Target, a DUF721 domain-containing protein from unclassified Bacteroidota: MINKETDKPLKAVIEELLRIYGWKDHIDAVRLMEGWEKAVGKIVAKHTSKLEVRNGILYATFDSSVIRSEVHLVRTRLVKELNKRLGRDLIHELVLF

Starting design: SSSEMTNFLFNLIKEQSAQGKPRARLIMYLNRRLVAATDKKEKARLLKALKGQVAEFIKKVMQ

Here is the predicted structure of the unmutated complex.
Amino acid sequence: MINKETDKPLKAVIEELLRIYGWKDHIDAVRLMEGWEKAVGKIVAKHTSKLEVRNGILYATFDSSVIRSEVHLVRTRLVKELNKRLGRDLIHELVLF
Amino acid sequence: SSSEMTNFLFNLIKEQSAQGKPRARLIMYLNRRLVAATDKKEKARLLKALKGQVAEFIKKVMQ
Repeated sequence: MINKETDKPLKAVIEELLRIYGWKDHIDAVRLMEGWEKAVGKIVAKHTSKLEVRNGILYATFDSSVIRSEVHLVRTRLVKELNKRLGRDLIHELVLF
Repeated sequence: SSSEMTNFLFNLIKEQSAQGKPRARLIMYLNRRLVAATDKKEKARLLKALKGQVAEFIKKVMQ
């Protein structure tokens, strides 16, 4: 039984808009930002001033050296957790500023 | 990857609708109306409205 038939028009519209307006890359960034907060918590996320992905490297900039040092200690765990939340191995390295 | 992004946004809309967020609620309403519609002109009107609301939703998410 197709129990998601009521979902099809909305999903089709989302797919169309992502394709037409070229929003696919921006949505990966949004998913990453949401996953970041869940992975590092609200306090660390508040002090993360920039988050960018390029060539499989996540660049995170902080406004606190204490926060940056704490994140450094758990970089490997964060990469694994973020990729799990994204559903694919998008990130292989985390670089902190 | 494309279907993952679609499912992510779909689930976000459903979650925000459950939270009472006005745009998400309107999107889910328009989607239900579109599913139920049988008149060709009404379907076209509802689809246009749904596209507009979803576009605004995604734009807001991308801010």

Every structure and every change in binding described here is a computed prediction, not a measurement.

## Trial 1: L9V

The predicted effect of L9V is to improve target engagement over the starting design. In the binder's first helix, L9 lies against the target's I14, L18 and I27. The shorter valine keeps I14 and I27 but gives up L18. Meanwhile, the binder's F10 reaches target I14, and its I58 reaches L17 and L18. A smaller side chain here may let its neighbours settle onto this hydrophobic surface. This variant becomes the working design.

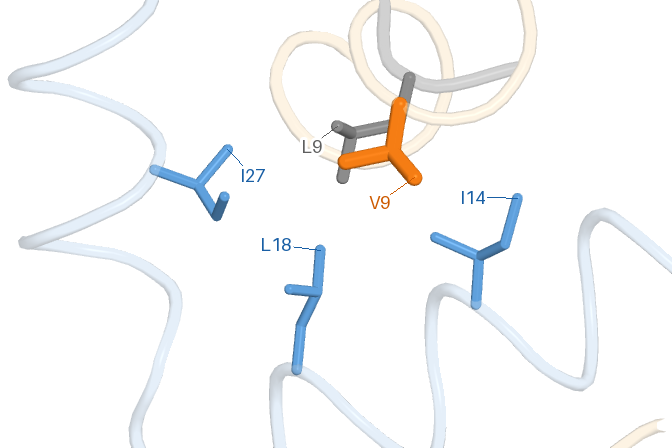
L9V beside target I14, L18 and I27, with the old side chain gray, the new one orange and the target's residues blue. Dashes in these pictures mark polar contacts in a single prediction; a bond that most other predictions lack is treated as absent in the text.

## Trial 2: A55L

With A55L in place, the target is predicted to be engaged less well than by the working design. A55, in the third helix, only grazes the target's L17 and W23, whereas leucine rests against both and adds Y21. The binder's M62 also gains target V30, but I58 loses L17, and both I58 and V61 lose target I27. The branched leucine may make its own contacts at its neighbours' expense. A55 stays.

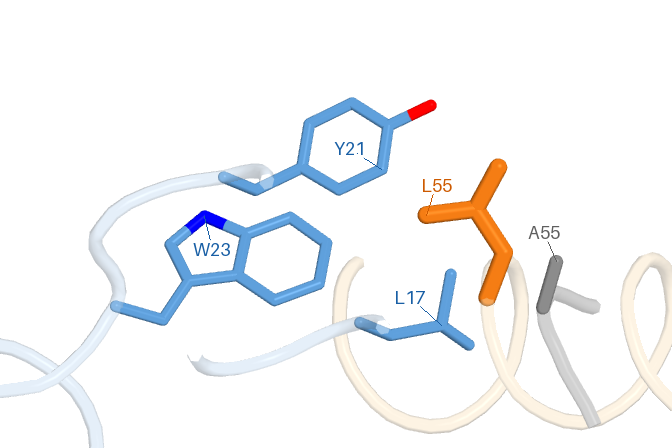
A55L with target L17, Y21 and W23.

## Trial 3: K59M

The K59M variant's predicted affinity for the target falls sharply. Lysine and methionine both lie against the target's W23 from the third helix, so the local contacts do not explain the drop. Elsewhere, the binder's M5 gains target K24, but E4 loses its salt bridge to R31 and I58 leaves the target's L17 and I27. Removing the charge may shift how the binder sits. The edit is dropped.

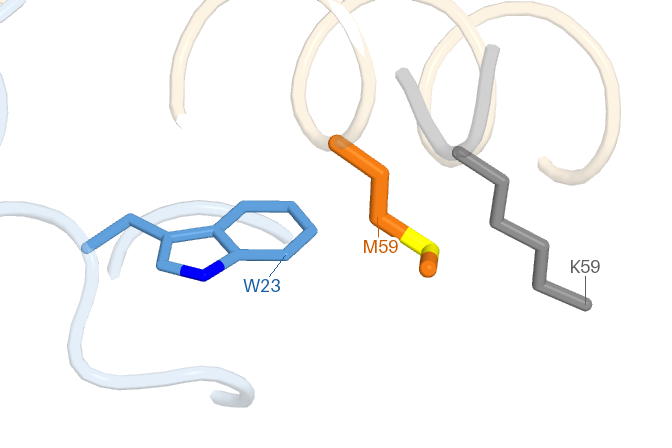
K59M with target W23.

## Trial 4: F8A/M62F

F8A/M62F renders the binder far less potent at binding the target in the prediction. F8, in the first helix, spans the target's I27, V30, R31 and E34, and alanine keeps only R31. At the end of the third helix, F62 gains target V30 but loses methionine's contact with W23 and its backbone hydrogen bond to H26. Either edit could be costly, and this trial cannot separate them. Neither is kept.

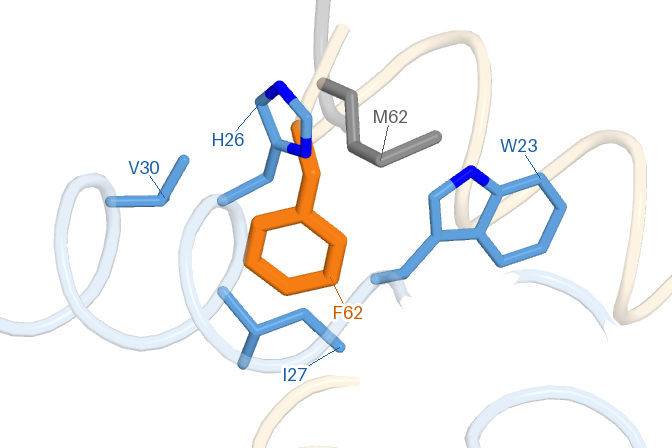
M62F with target W23, H26, I27 and V30.

## Trial 5: A55K

With A55K, the binder's predicted hold on the target tightens. Where alanine scarcely reaches the target's L17 and W23, lysine lies along Y21 and W23 and forms a hydrogen bond to Y21. Its flexible carbon chain suits aromatic rings, and its amine suits a tyrosine hydroxyl. Unlike leucine at this position, it costs no contacts elsewhere, which suggests that flexibility and a polar tip matter more than added bulk. A55K joins L9V in the working design.

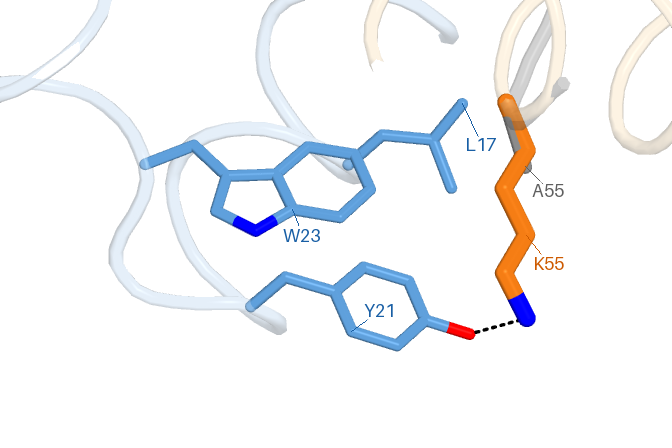
A55K with target L17, Y21 and W23.

## Trial 6: V9L

The computed effect of V9L is a large reduction in target engagement. Restoring the original leucine recovers its contact with the target's L18, but the binder's I58 loses that same residue, F10 loses I14 and F8 loses V30. This largely mirrors the first trial and supports the idea that leucine crowds its neighbours off the target. V9 is retained.

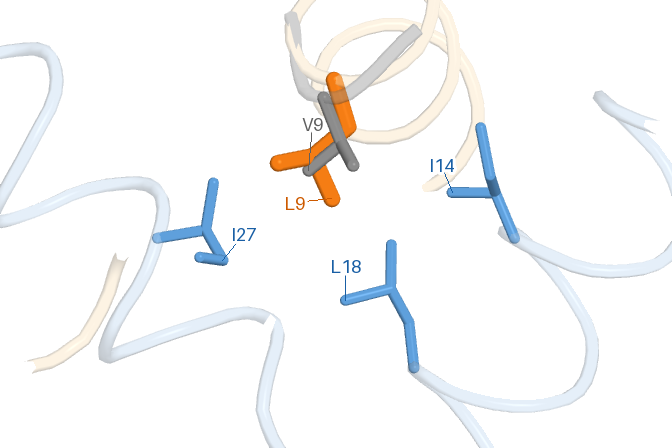
V9L with target I14, L18 and I27.

## Trial 7: E4I/L34I

With E4I/L34I in place, the target is predicted to be engaged far less well, and the variant has no reliable bound position. In the working design, E4, near the start of the first helix, forms a salt bridge with the target's R31 and touches R88 in a loop. L34, in the second helix, rests on target P9. Isoleucine cannot replace the salt bridge, but the loss cannot be assigned to one edit here. Both are discarded.

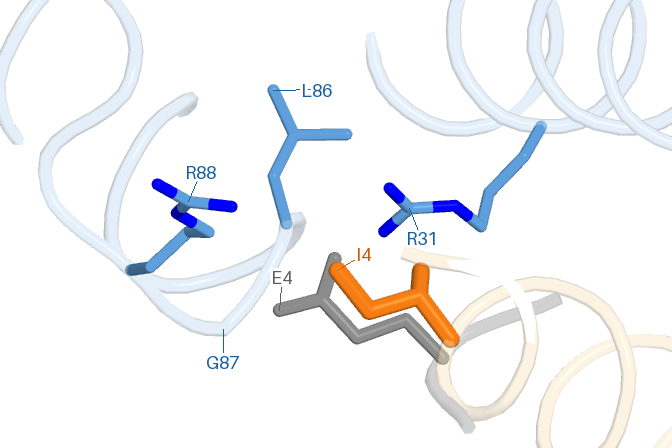
E4I laid onto the earlier design's pose, near target R31, L86, G87 and R88.

## Trial 8: F8K

The F8K variant's computed affinity decreases steeply. The phenylalanine ring covers the target's I27, V30, R31 and E34, while lysine merely brushes R31. The binder's M5 trades target D28 for L18, V9 loses target I27 and I58 loses L17. Although an acidic residue is nearby, lysine forms no salt bridge with it, and the site appears to need a broad ring. F8 stays.

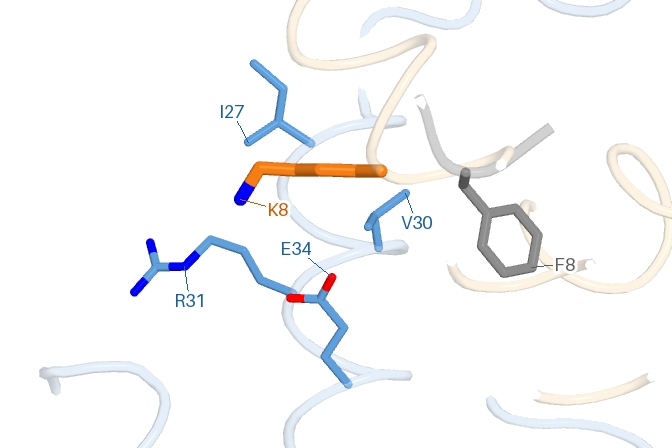
F8K with target I27, V30, R31 and E34.

## Trial 9: I58T

I58T is predicted to render the binder much less potent at binding the target. From the third helix, I58 fits among the target's L17, L18, W23 and I27. Threonine keeps only W23, and the binder's K55 shifts from W23 to L17. Threonine is branched like isoleucine but smaller and polar, so it probably leaves this hydrophobic site underfilled. I58 is retained.

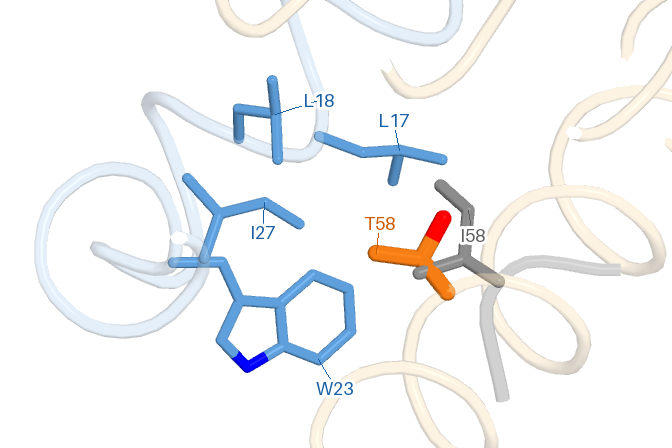
I58T with target L17, L18, W23 and I27.

## Trial 10: M62F

With M62F, the modelled hold on the target loosens greatly. Phenylalanine still touches the target's W23, H26 and I27, but the backbone hydrogen bond to H26 disappears, and the binder's I58 loses target L17 and I27. A rigid ring may fit less easily than flexible methionine. This edit is costly alone, so the earlier F8A/M62F result cannot be read as a test of F8A. M62 stays.

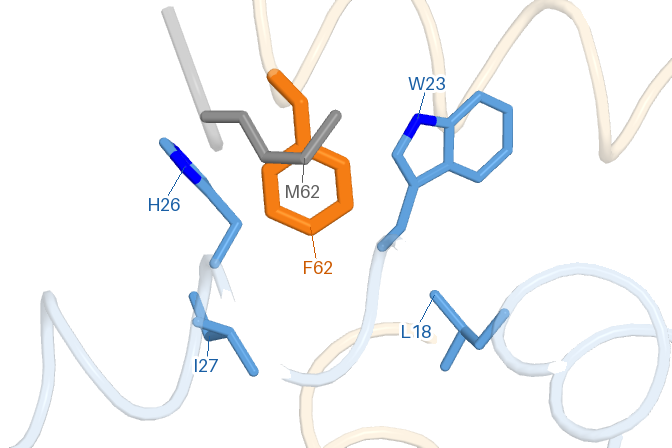
M62F with target L18, W23, H26 and I27.

## Trial 11: F8Y

The predicted effect of F8Y is to leave target engagement comparable to that of the working design. Tyrosine keeps the contacts with the target's I27, R31 and E34, loses V30 and adds a hydrogen bond to E34. The binder's S2 also reaches target K24. Set beside F8K, this suggests that the aromatic ring is what counts, with the hydroxyl bringing no clear net gain. The working design keeps F8.

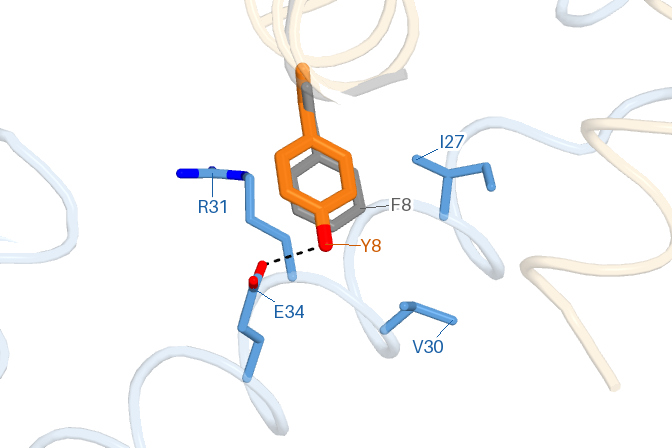
F8Y with target I27, V30, R31 and E34.

## Trial 12: E4L

With E4L in place, predicted engagement is far poorer, and the binder can no longer be placed on the target with confidence. Leucine removes the negative charge that pairs with the target's R31 and lies beside R88. This time L34 is untouched, so replacing E4 is enough to cause a large loss. The likely reason is that these arginines need an acidic partner. E4 stays.

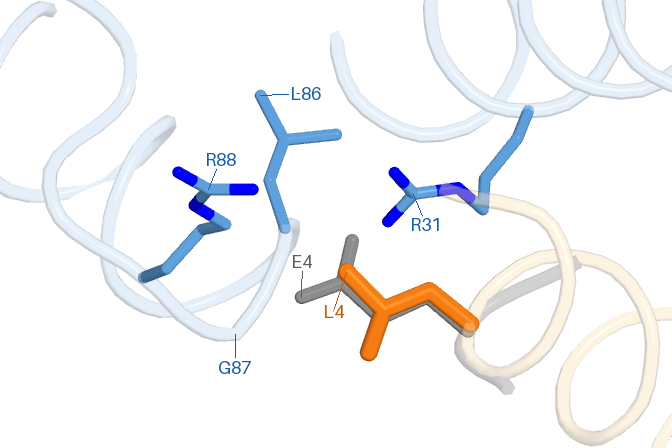
E4L laid onto the earlier design's pose, near target R31, L86, G87 and R88.

## Trial 13: S1Q

The S1Q variant's predicted affinity is about the same as the working design's. Position 1 is in the loop at the binder's N-terminus, where neither serine nor glutamine makes lasting contact with the target. The neighbouring S2 gains target K24, without evident benefit. The edit is not carried forward.

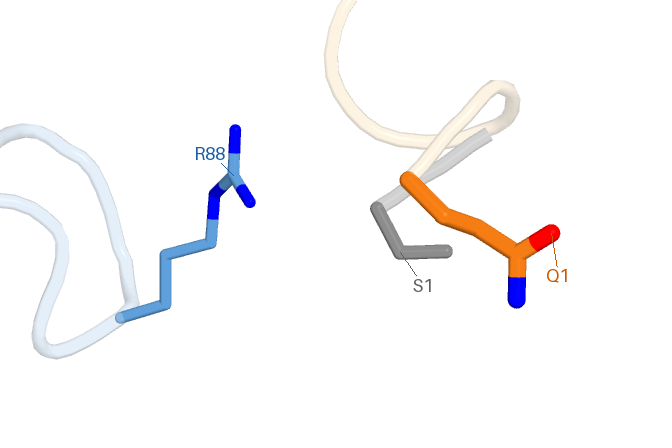
S1Q with target R88.

## Trial 14: F10A/I58Y

F10A/I58Y renders the binder far less potent in the computed interaction. F10, in the first helix, touches the target's D7, L10, K11 and I14, and alanine keeps only K11. Y58 retains target W23 and hydrogen-bonds to H26, but abandons L17, L18 and I27. The binder's K14 gains a salt bridge to target D7, while E4 loses its bridge to R31. Both edits remove hydrophobic contacts, so either could be responsible, and neither is kept.

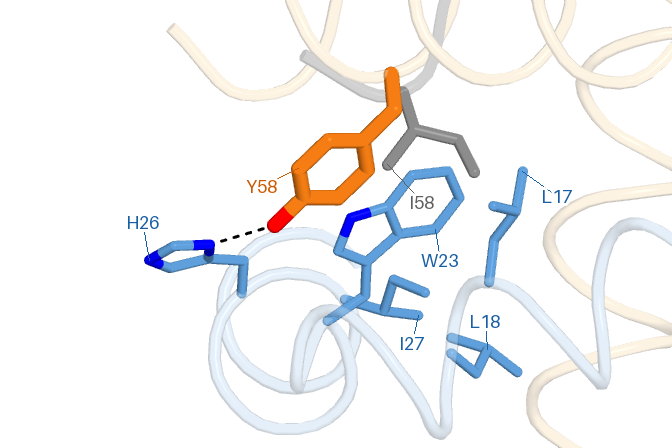
I58Y with target L17, L18, W23, H26 and I27.

## Trial 15: I27L

With I27L, the predicted hold on the target is essentially unchanged. The binder's own I27, in the second helix, touches target L10, and leucine makes no persistent contact. The binder's T6 gains target E15 while I58 loses L17. The L10 contact from this position seems dispensable, and losing the I58 contact with L17 need not be costly in itself. The working design keeps I27.

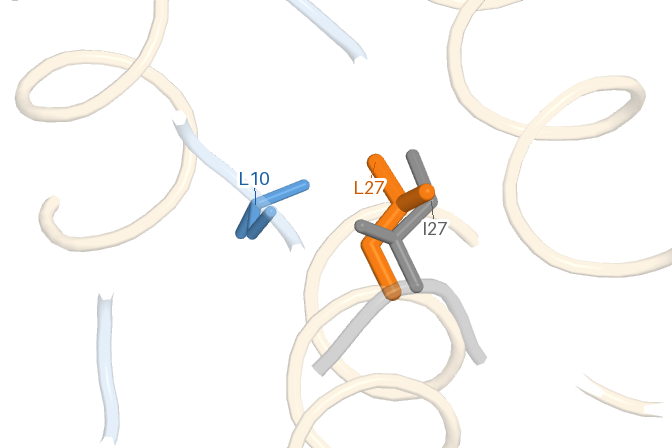
The binder's I27L edit with target L10.

## Trial 16: L12K/A18K

The predicted effect of L12K/A18K is improved target engagement. Both positions are in the first helix, and neither has a stable target contact beforehand. K12 now forms a salt bridge with the target's E34, while K18 stays out of contact. The binder's S2 also touches target K24, as it does in F8Y and S1Q without a gain. The salt bridge is the most plausible explanation, though neither edit is tested alone. Both enter the working design.

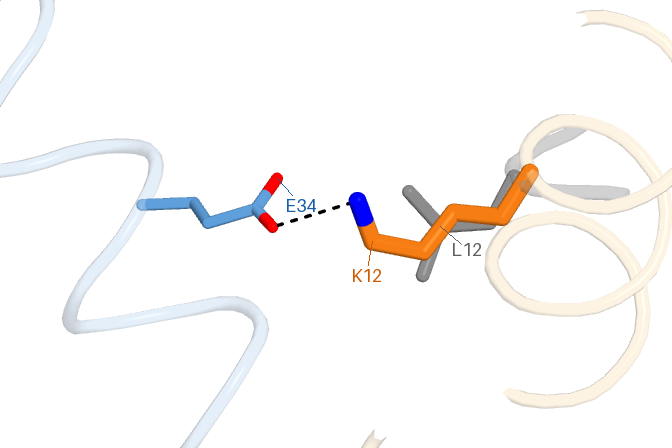
L12K with target E34.

## Trial 17: L50R

With L50R in place, the target is expected to be engaged much more poorly, and no dependable binding arrangement emerges. L50, in the third helix, sits against the target's L10 and V13. Those nonpolar side chains offer nothing to balance a charge, so a long, charged arginine is probably hard to accommodate. L50 is retained.

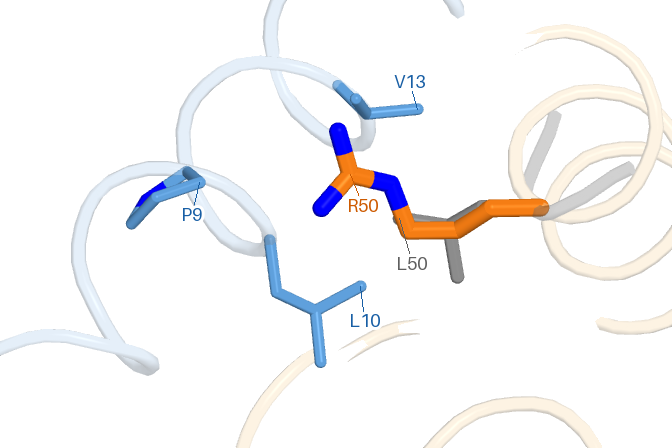
L50R with target P9, L10 and V13.

## Trial 18: E4R

The E4R variant's predicted affinity drops substantially. In the working design, E4 now forms salt bridges with the target's R31 and R88. Arginine still touches both, but loses the bridges and puts positive charge close to R88. The binder's V61 also loses target I27. Together with the hydrophobic replacements, this points to a need for negative charge at position 4. E4 stays.

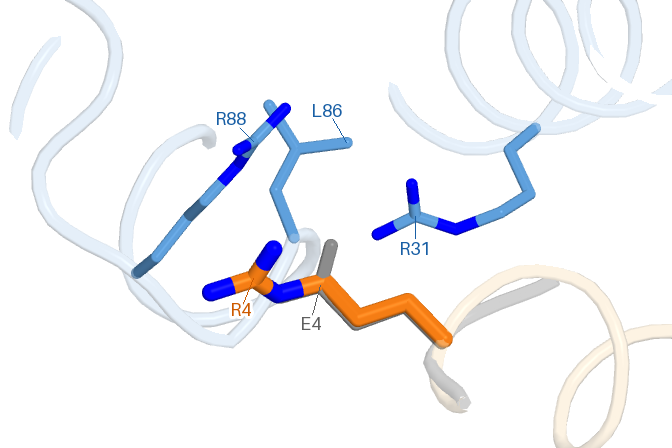
E4R with target R31, L86 and R88.

## What the target wants

The best design overall carries L9V/L12K/A18K/A55K. It is predicted to bind far better than the starting design, with a confidently modelled interface.

Final design: SSSEMTNFVFNKIKEQSKQGKPRARLIMYLNRRLVAATDKKEKARLLKALKGQVKEFIKKVMQ

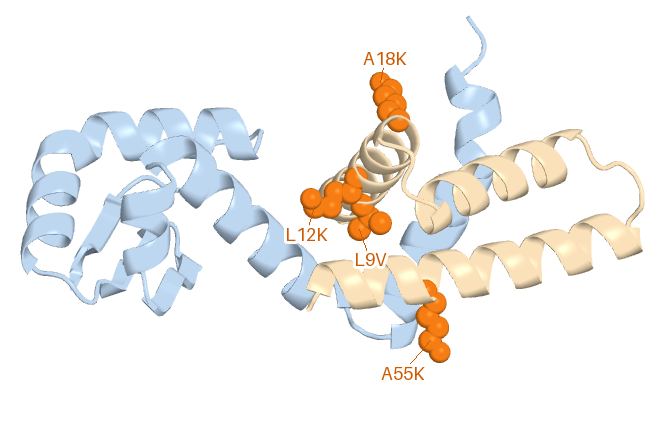
The whole final complex, with the target pale blue, the binder pale orange and the side chains that differ from the start as orange spheres.

The predictions favor a closely fitted hydrophobic core against the target's helices. On the binder, that means valine rather than leucine at position 9, isoleucine at 58 for the target's L17, L18, W23 and I27, and leucine at 50 for L10 and V13. Position 8 suits an aromatic ring, either phenylalanine or tyrosine, and position 62 suits methionine over phenylalanine. F10 also covers a broad patch, though its contribution is not isolated.

Around that core, they favor charged side chains with specific partners: glutamate at 4 for the target's R31 and R88, lysine at 55 for Y21 and W23, and lysine at 59 beside W23. Lysine at 12 opposite target E34 looks helpful, but is tested only together with A18K. Positions 1 and 27 tolerate the conservative edits tried.

The predictions argue against removing or reversing the charge at position 4, putting charged or polar side chains at 50 and 58, giving up the ring at 8, and placing hydrophobic replacements at 55 and 59. They also caution against bulk that gains a local contact while drawing neighbouring side chains away from the target.